# Shaping a minibinder for the alpha chain of tryptophan synthase

A charged glutamate sits deep in a largely nonpolar pocket of this target, the tryptophan synthase alpha chain from Bacillales. Around the pocket lie loops and a rim of mixed polar and charged residues. Every gain, loss and tie described here was a computational estimate, as was every structure.

Target sequence: MNRIEQTFSILQSNNKKAFIPYILAGDGGLNSLVDRLSILERFGASAIEVGVPFSDPVADGPTIQQAGLRALQNGTTLKGIIAELEKAREIISIPILLMTYLNPIYSYGIDKFVHDIRSAGVDGCIIPDLPIEEEEIITPQLEEAQIELIRLVTLTTPLERVKTISSKGRGFLYTVTVKGITGVRNEYDAKLQQFLKTVKEISPIPVMAGFGISTKEQMAELTEYCDGVIVGSKIVDLFAQNGLSEMEELMSSFKQETKLV

Starting binder: MTRFEKAREVAKEYFKETFLEFFDEDNYEELLALFDSPEFIAKLRRLFYAEFGDYDDDDDDKLIRSVLQDFITMFAFLANR

Backbone model:
């Protein structure tokens, strides 16, 4: 059983929700990656999403764009990231998810990439520019390596397509929100809650809410309707500001007494 | 190369041009409305027809909407993290 399925099995049996922080590898230098992963595990992360810097970040929000620029200025490479993840696996027991794009995978070589991330102890991949219709370019290799391909849906995804995506899914279903859909906060919250309820009813795998969460109150409200939360730019900002006390407090309700070893 | 793969390549430049023209952190609703607009869909239909030499209203409409949904999902993921 993959570490991701083990984690969600334990959380579900204890009636607990997952917290998955995001960090961009090489932000703060590659030599800080292992320490940052260790901090996040200690603070109660259920799994960690590790992003690969992207050289063309036009779609990213300002926080992650700046993190990417810092990482690229430090000379961060996919090969270097994988090497650091291998070191991190010596002390980190929770799942590690690698978020990257197709072109870096092609440049690395698909078979070599999958082999090397398996050897480094990576448990899942998020490949946002890989559409479901083209997944077969990598899914045979990922399945053989027991690495989960984490799939994405959003508020605009037709329900029949949600069913198709989630039925092929392993690990968890990553729900992303579309910022500013309604323009009215209370109506946006209700629409998002209904979306999460609907997706949770359809999905045979755990459902994670990924959007710009910045408070414990937001997380508590959303986890009523899903299996956990994914927090990106807030975590990236807190590391950049050395806000470890604020980060620990933000994550404190997700900290568990027992970890897999 | 599958019909989807060719359709995605044909639409890619037009989608990127349109996205860059309208993308703003606060303009995301406008971008989504554009991608759902009859004018944008009609432009993609013309690009698909020019590439393939034919057009199936049922199958190729589904193909266009799949391509659009893939791009929307990717941008939502990247922009809202």
């Amino acid at each position: 059983m993959n570490r991701i399925e083990q984690t969600f099995s334990i959380l579900q049996s204890n009636n607990k929700k997952a917290f998955i922080p995001y960090i961009l590898a090489g932000d703060g230098g590659l030599n800080s990656l292992v320490d940052r992963l260790s901090i996040l595990e200690r603070f109660g992360a259920s799994a960690i999403e590790v992003g690969v810097p992207f050289s063309d970040p036009v779609a990213d929000g300002p926080t992650i764009q700046q993190a990417g620029l810092r990482a690229l200025q430090n000379g961060t490479t996919l090969k270097g990231i994988i090497a650091e993840l291998e070191k991190a696996r010596e002390i980190i027991s929770i799942p590690i998810l690698l978020m990257t794009y197709l072109n870096p995978i092609y440049s690395y070589g698909i078979d070599k990439f999958v082999h090397d991330i398996r050897s480094a102890g990576v448990d899942g991949c998020i490949i946002p520019d890989l559409p479901i219709e083209e997944e077969e370019i990598i899914t045979p290799q990922l399945e053989e390596a027991q690495i989960e391909l984490i799939r994405l849906v959003t508020l605009t995804t037709p329900l029949e397509r949600v069913k198709t995506i989630s039925s092929k899914g392993r690990g968890f279903l990553y729900t992303v929100t579309v910022k500013g859909i309604t323009g009215v906060r209370n109506e946006y919250d209700a629409k998002l809650q209904q979306f999460l309820k609907t997706v949770k009813e359809i999905s045979p795998i755990p459902v994670m809410a990924g959007f710009g969460i910045s408070t414990k109150e937001q997380m508590a409200e959303l986890t009523e309707y899903c299996d956990g939360v994914i927090v990106g730019s807030k975590i990236v900002d807190l590391f950049a500001q050395n806000g470890l006390s604020e980060m620990e407090e933000l994550m404190s309700s997700f900290k568990q007494e027992t970890k897999l070893v | 190369m599958t019909r989807f793969e060719k359709a995605r390549e044909v639409a890619k430049e037009y989608f990127k041009e349109t996205f860059l023209e309208f993308f703003d952190e606060d303009n995301y609703e406008e971008l989504l409305a554009l991608f759902d607009s009859p004018e944008f869909i009609a432009k993609l239909r013309r690009l698909f027809y020019a590439e393939f030499g034919d057009y199936d209203d049922d199958d190729d409409d589904k193909l266009i909407r799949s391509v659009l949904q893939d791009f929307i999902t990717m941008f939502a993921f990247l922009a809202n993290r």

The 81-residue binder reached into the pocket with the end of its fourth helix. Its Phe77 lay among the target's Met99, Ile126, Leu152 and Tyr174, and its Arg81 paired with that glutamate, Glu49. Each trial was compared with the parent, the best design up to that point.

## The rim and the pocket mouth

Trial 1 made the change D70L. The binder's Asp70 had rested on the target's Pro131 and formed a salt bridge with Arg161, close to the like charge of Glu133. The variant underperformed in silico. Leucine lay against the target's Asp129 and Pro131, but losing the bridge and putting a nonpolar group among charges probably outweighed the added packing.

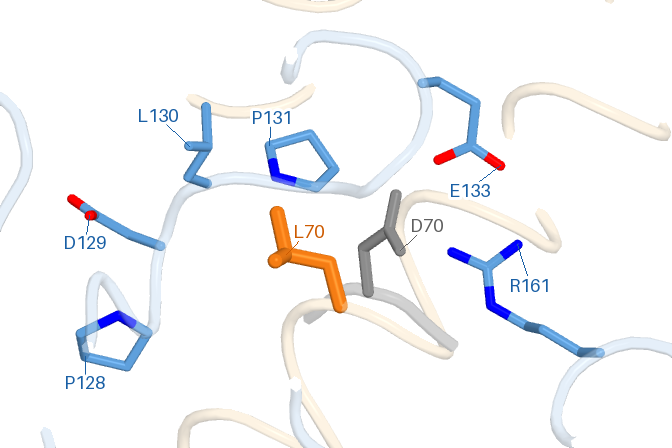
D70L near the target's Asp129, Pro131, Glu133 and Arg161, with the old side chain gray, the new one orange and target residues blue. Only one of the repeated predictions is pictured each time, with dashes for its possible hydrogen bonds; only those that persist from model to model count as bonds in the text.

Trial 2 combined F4G and N80Y. The binder's Phe4 had covered the target's Pro131, Glu133 and Glu134, while Asn80 touched Lys179 and hydrogen-bonded to the backbones of Thr177 and Gly212. Predicted binding was about unchanged, and the parent stayed. Glycine made no lasting contact, but tyrosine leaned on the target's Val178 and Lys179 and kept the Gly212 bond. The binder's Arg8 also paired with the target's Glu133, so gains may have offset losses.

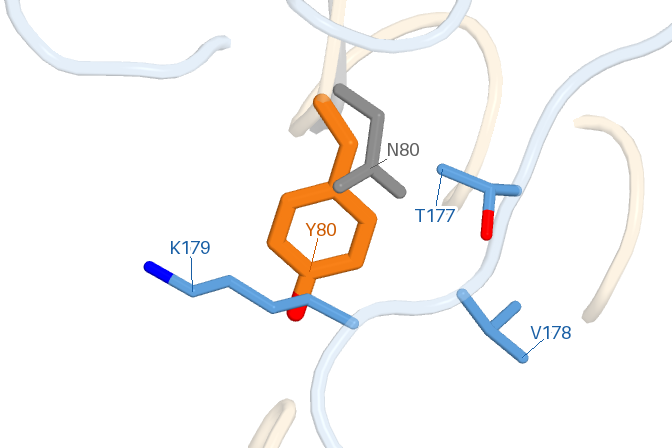
N80Y beside the target's Thr177, Val178 and Lys179.

Trial 3 introduced Q69D, where the binder's glutamine had hydrogen-bonded to the target's Thr156 and Thr157 and touched Pro158. This design was expected to be a stronger binder and became the parent. Aspartate kept the Thr157 bond and took over the Arg161 salt bridge from the binder's Asp70, which no longer crowded the target's Glu133. Position 69 seemed the better place for an acid to meet that arginine.

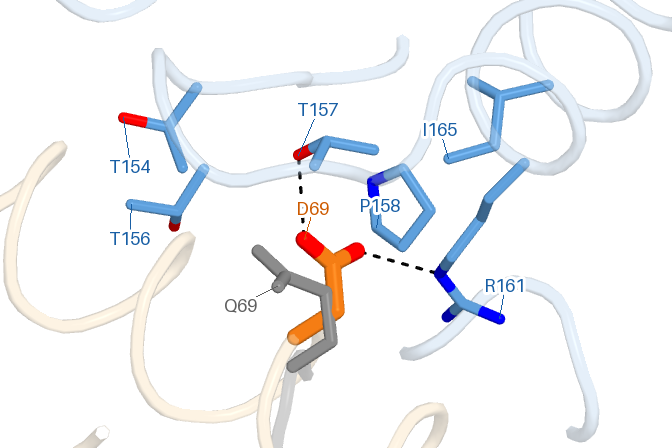
Q69D with the target's Thr156, Thr157, Pro158 and Arg161.

## The binder's body and its tip in the pocket

Trial 4 reversed a charge with D54K, at a binder loop residue that had no stable contact with the target. It outperformed the parent in silico and was carried forward. Lysine made no such contact either, although the binder's Thr73 now reached the target's Thr154. Reduced repulsion within this aspartate-rich loop was one possible explanation.

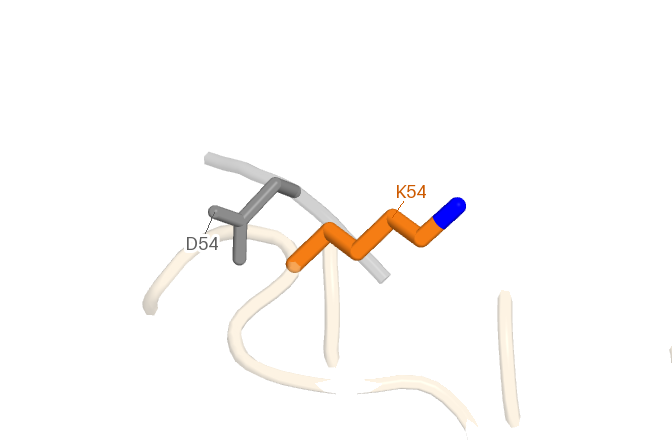
D54K, with no target residue near enough to be drawn.

Trial 5 paired K16M with R81N. The binder's Lys16 had grazed the target's Val58, and in this parent Arg81 lay against Tyr22 and Met99 and bonded to Ser233 through its backbone. The result was expected to be a much weaker binder. Methionine still only grazed Val58, while asparagine skimmed the pocket walls and lost the Ser233 bonds. Shortening the arginine was the likelier cause, though neither change was tested alone.

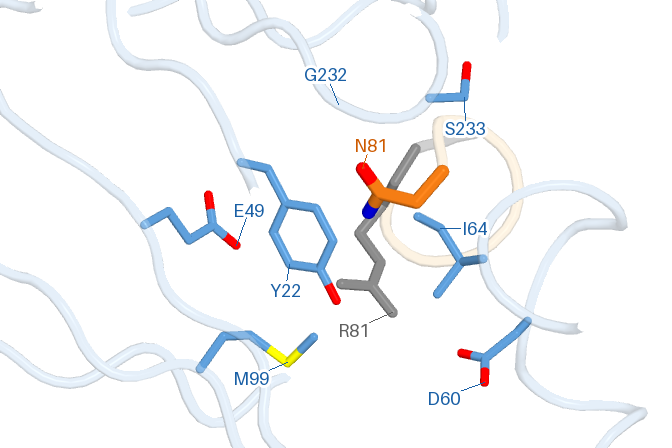
R81N among the target's Tyr22, Glu49, Met99 and Ser233.

Trial 6 joined F22D and S66A. The binder's Phe22, in the first helix, had no persistent target contact, and Ser66 only brushed the target's Glu133 and Arg161. In silico, the pair underperformed by a wide margin. Neither replacement added contacts, and the binder's Glu29 lost its hold on the target's Tyr188 and Lys191, suggesting a shift in how the binder sat.

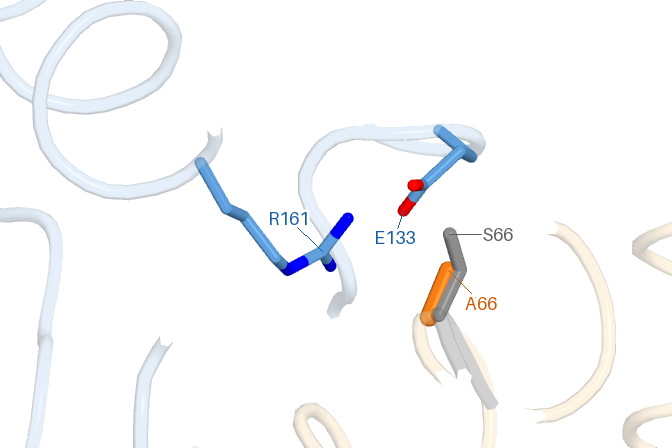
S66A near the target's Glu133 and Arg161.

Trial 7 took F22D alone, again replacing a ring that lay away from the target. A weaker binder was predicted, though the drop was smaller than for the pair. Aspartate found no partner, and the binder's Glu29 and Leu32 lost target contacts. The ring may have supported the binder's own fold, and the comparison suggested that S66A had added to the earlier loss.

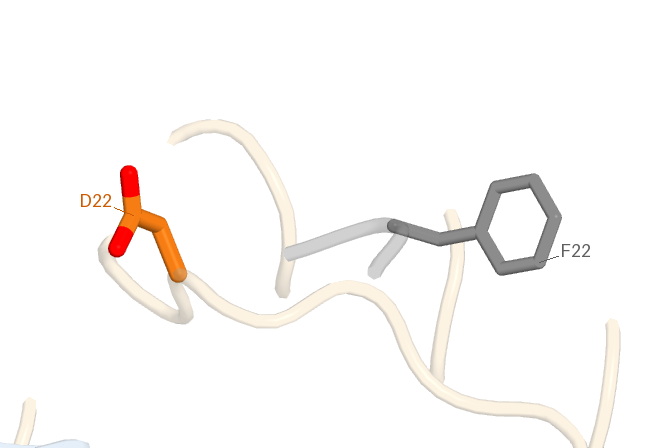
F22D, with the old binder laid onto the new pose and no target residue close enough to show.

## The edges of the interface and the helices behind them

Trial 8 tested E25A in a binder loop, where glutamate had lightly touched the target's Val178 and Lys179. The design underperformed its parent in silico. Alanine reached neither residue, and the binder's Glu29 again lost its partners. Even a loosely held acid may have been useful near that lysine.

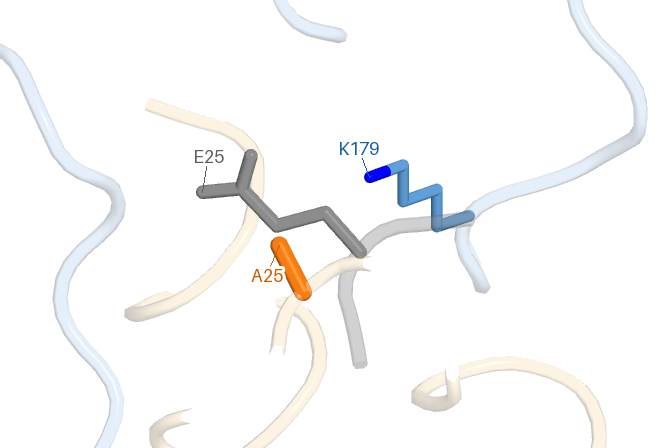
E25A near the target's Lys179, with the old binder laid onto the new pose.

Trial 9 made K16H, at the binder lysine that just reached the target's Val58. This variant was expected to bind more weakly. Histidine had no stable target contact, and the binder's Glu29 and Thr73 lost interactions. So faint an original contact did little to explain the result.

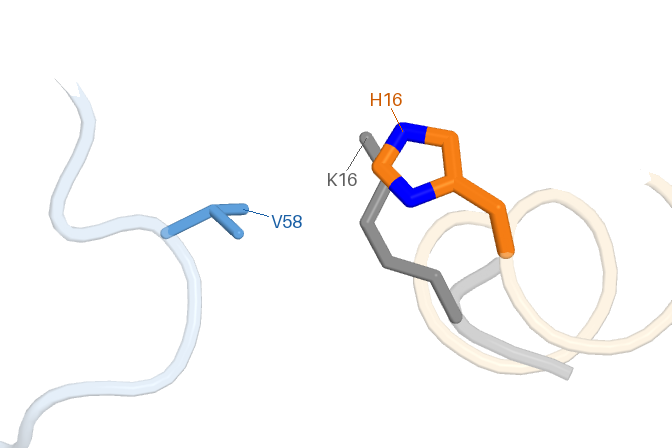
K16H beside the target's Val58.

Trial 10 combined E25A with A50V. The binder's Glu25 had skimmed the target's Val178 and Lys179, whereas Ala50, in the third helix, lay away from the interface. Together they underperformed in silico. Neither new side chain engaged the target, and the binder's Asp70 returned to its place between the target's Arg161 and Glu133.

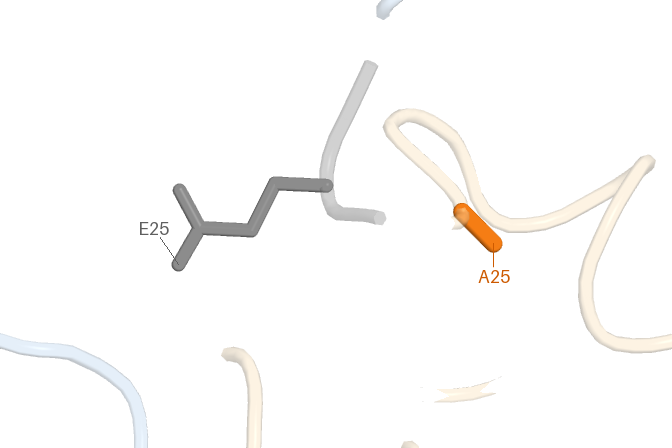
E25A, with the old binder laid onto the new pose and no target residue within drawing range.

Trial 11 isolated A50V, at that same alanine outside the interface. The prediction was for a far weaker binder. Valine also made no target contact, and Asp70 shifted as before. A branched side chain could have strained the binder's helix, but the contacts did not explain why the loss was smaller with E25A present.

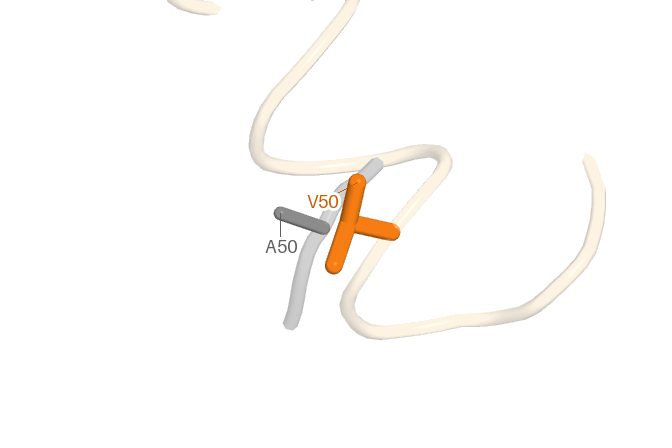
A50V, with no target residue close enough to appear.

Trial 12 introduced R65E in the binder's fourth helix, where arginine had no lasting target contact. It underperformed in silico. Glutamate touched the target's Pro158, but the binder lost its salt bridge to Lys191 and its packing on Thr156. The new contact apparently did not repay those losses.

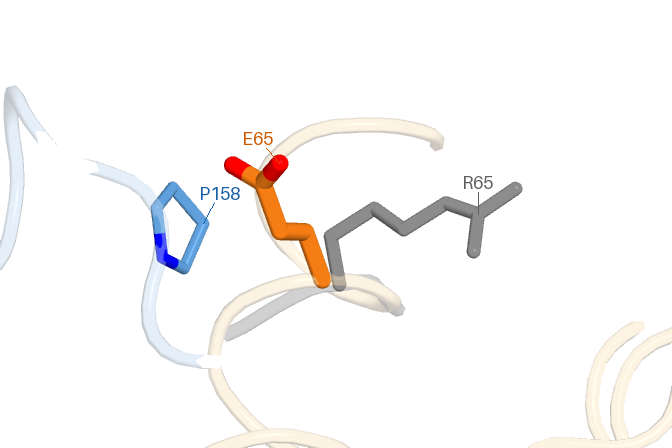
R65E next to the target's Pro158.

Trial 13 tried L32M in the binder's second helix, where leucine rested on the target's Thr156. A weaker binder was expected. Methionine kept that contact, while the binder's Glu29 slipped off the target's Tyr188. The more flexible side chain may have braced this edge less well.

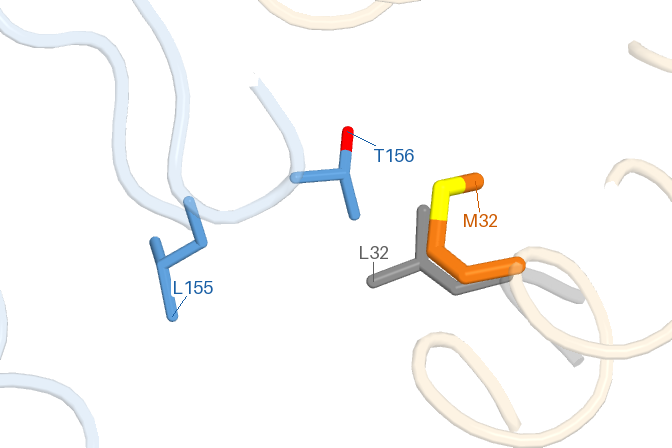
L32M against the target's Leu155 and Thr156.

Trial 14 made E29Q, at the binder glutamate that touched the target's Tyr188 and paired with Lys191. The amide underperformed the acid in silico. Glutamine settled against the target's Ile181 instead. Because the side chains are similar in size, the result pointed to the charge as the useful feature.

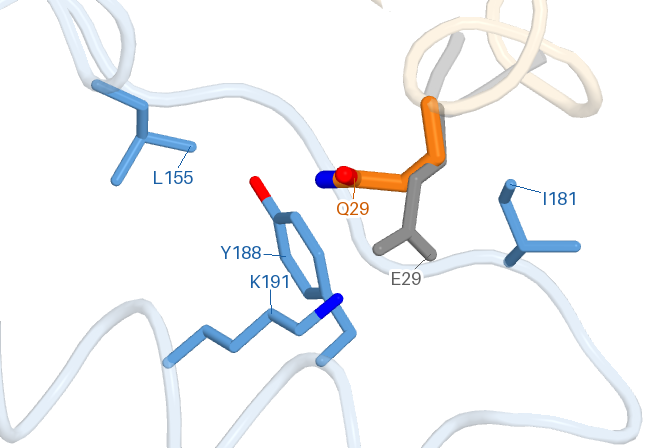
E29Q among the target's Ile181, Tyr188 and Lys191.

## Along the fourth helix and behind it

Trial 15 brought together D70H and L78E. The binder's Asp70 had touched the target's Pro131, and Leu78 had nestled against Ala59, Tyr101 and Pro128. The pair was expected to be a stronger binder and became the parent. Histidine lay on the target's Asp129 and Pro131, while glutamate kept the packing on Ala59 and Tyr101 and added hydrogen bonds to the former's backbone and to the tyrosine. Those bonds plausibly paid for enclosing an acid. Histidine, unlike leucine earlier, was polar and replaced an aspartate no longer bridging to Arg161. Neither change could be credited alone.

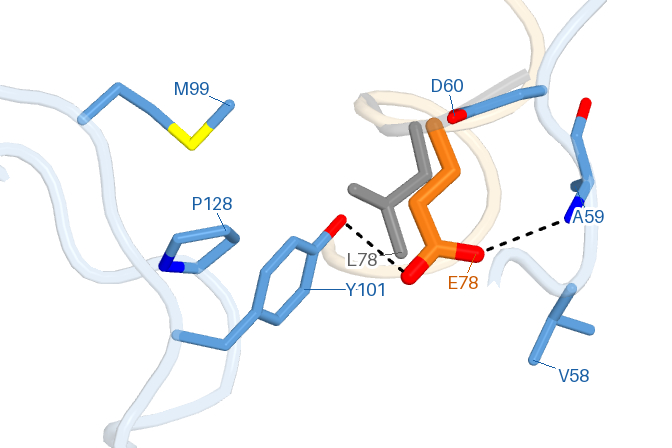
L78E with the target's Ala59, Tyr101 and Pro128.

Trial 16 tested E51M, at a third-helix binder glutamate with no stable target contact. It underperformed heavily in silico. Methionine did not engage the target, yet the binder's Asn80 lost its hydrogen bonds to the backbones of the target's Gly210 and Gly212. The contacts did not explain this distant effect.

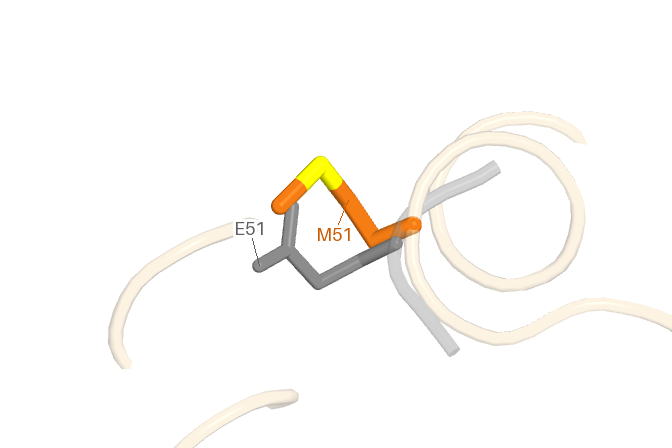
E51M, with no target residue near enough to show.

Trial 17 made N80G. The binder's asparagine had packed against the target's Thr177 and Phe211 and bonded to the backbones of Gly210 and Gly212. The variant roughly matched the parent in silico and was not adopted. Glycine bonded to Gly212 through its own backbone, and the binder's Arg81 traded the target's Glu49 and Tyr174 for Asp60 and a hydrogen bond to Tyr22. As with tyrosine at position 80, the retained bond to Gly212 may have mattered more than the side chain.

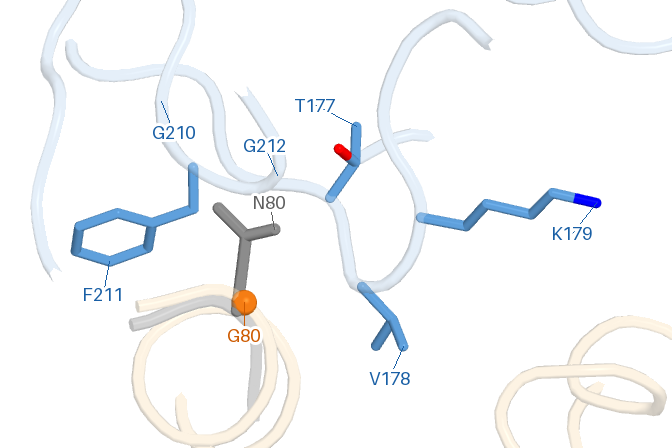
N80G beside the target's Thr177, Gly210, Phe211 and Gly212.

## What the target asks of a binder

The best design came from trial 15 and carried D54K, Q69D, D70H and L78E. It was expected to be a much stronger binder than the start, and its interface was modelled with confidence.

Final binder: MTRFEKAREVAKEYFKETFLEFFDEDNYEELLALFDSPEFIAKLRRLFYAEFGKYDDDDDDKLIRSVLDHFITMFAFEANR

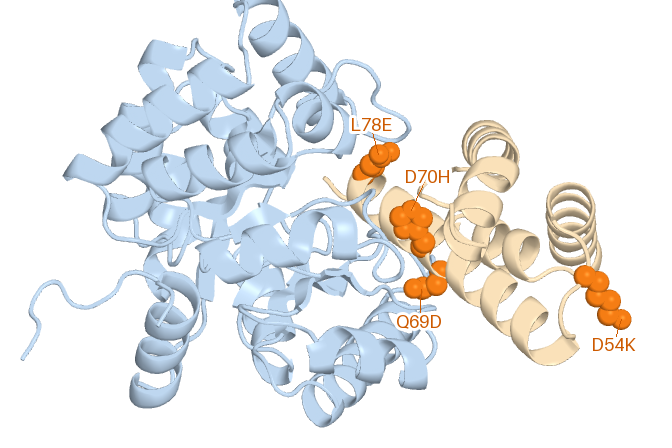
The whole final complex, with the target pale blue, the binder pale orange and side chains that differ from the start as orange spheres.

The predictions favored a fourth helix that filled the pocket and matched its polar groups. In the binder, that meant an aromatic ring at position 77 (never varied) and probably a long, basic residue at 81, within reach of the target's Glu49. Acids suited binder position 69, facing the target's Arg161, and position 29, facing Lys191. Glutamate at 78, bonding to the target's Ala59 and Tyr101, was favored together with histidine at 70. Position 80 appeared tolerant.

The predictions disfavored leucine at binder position 70, methionine at 32, histidine at 16 and alanine at 25. Residues away from the target mattered too: lysine was preferred to aspartate at 54, while the replacements tried for Phe22, Ala50, Glu51 and Arg65 all lowered predicted binding.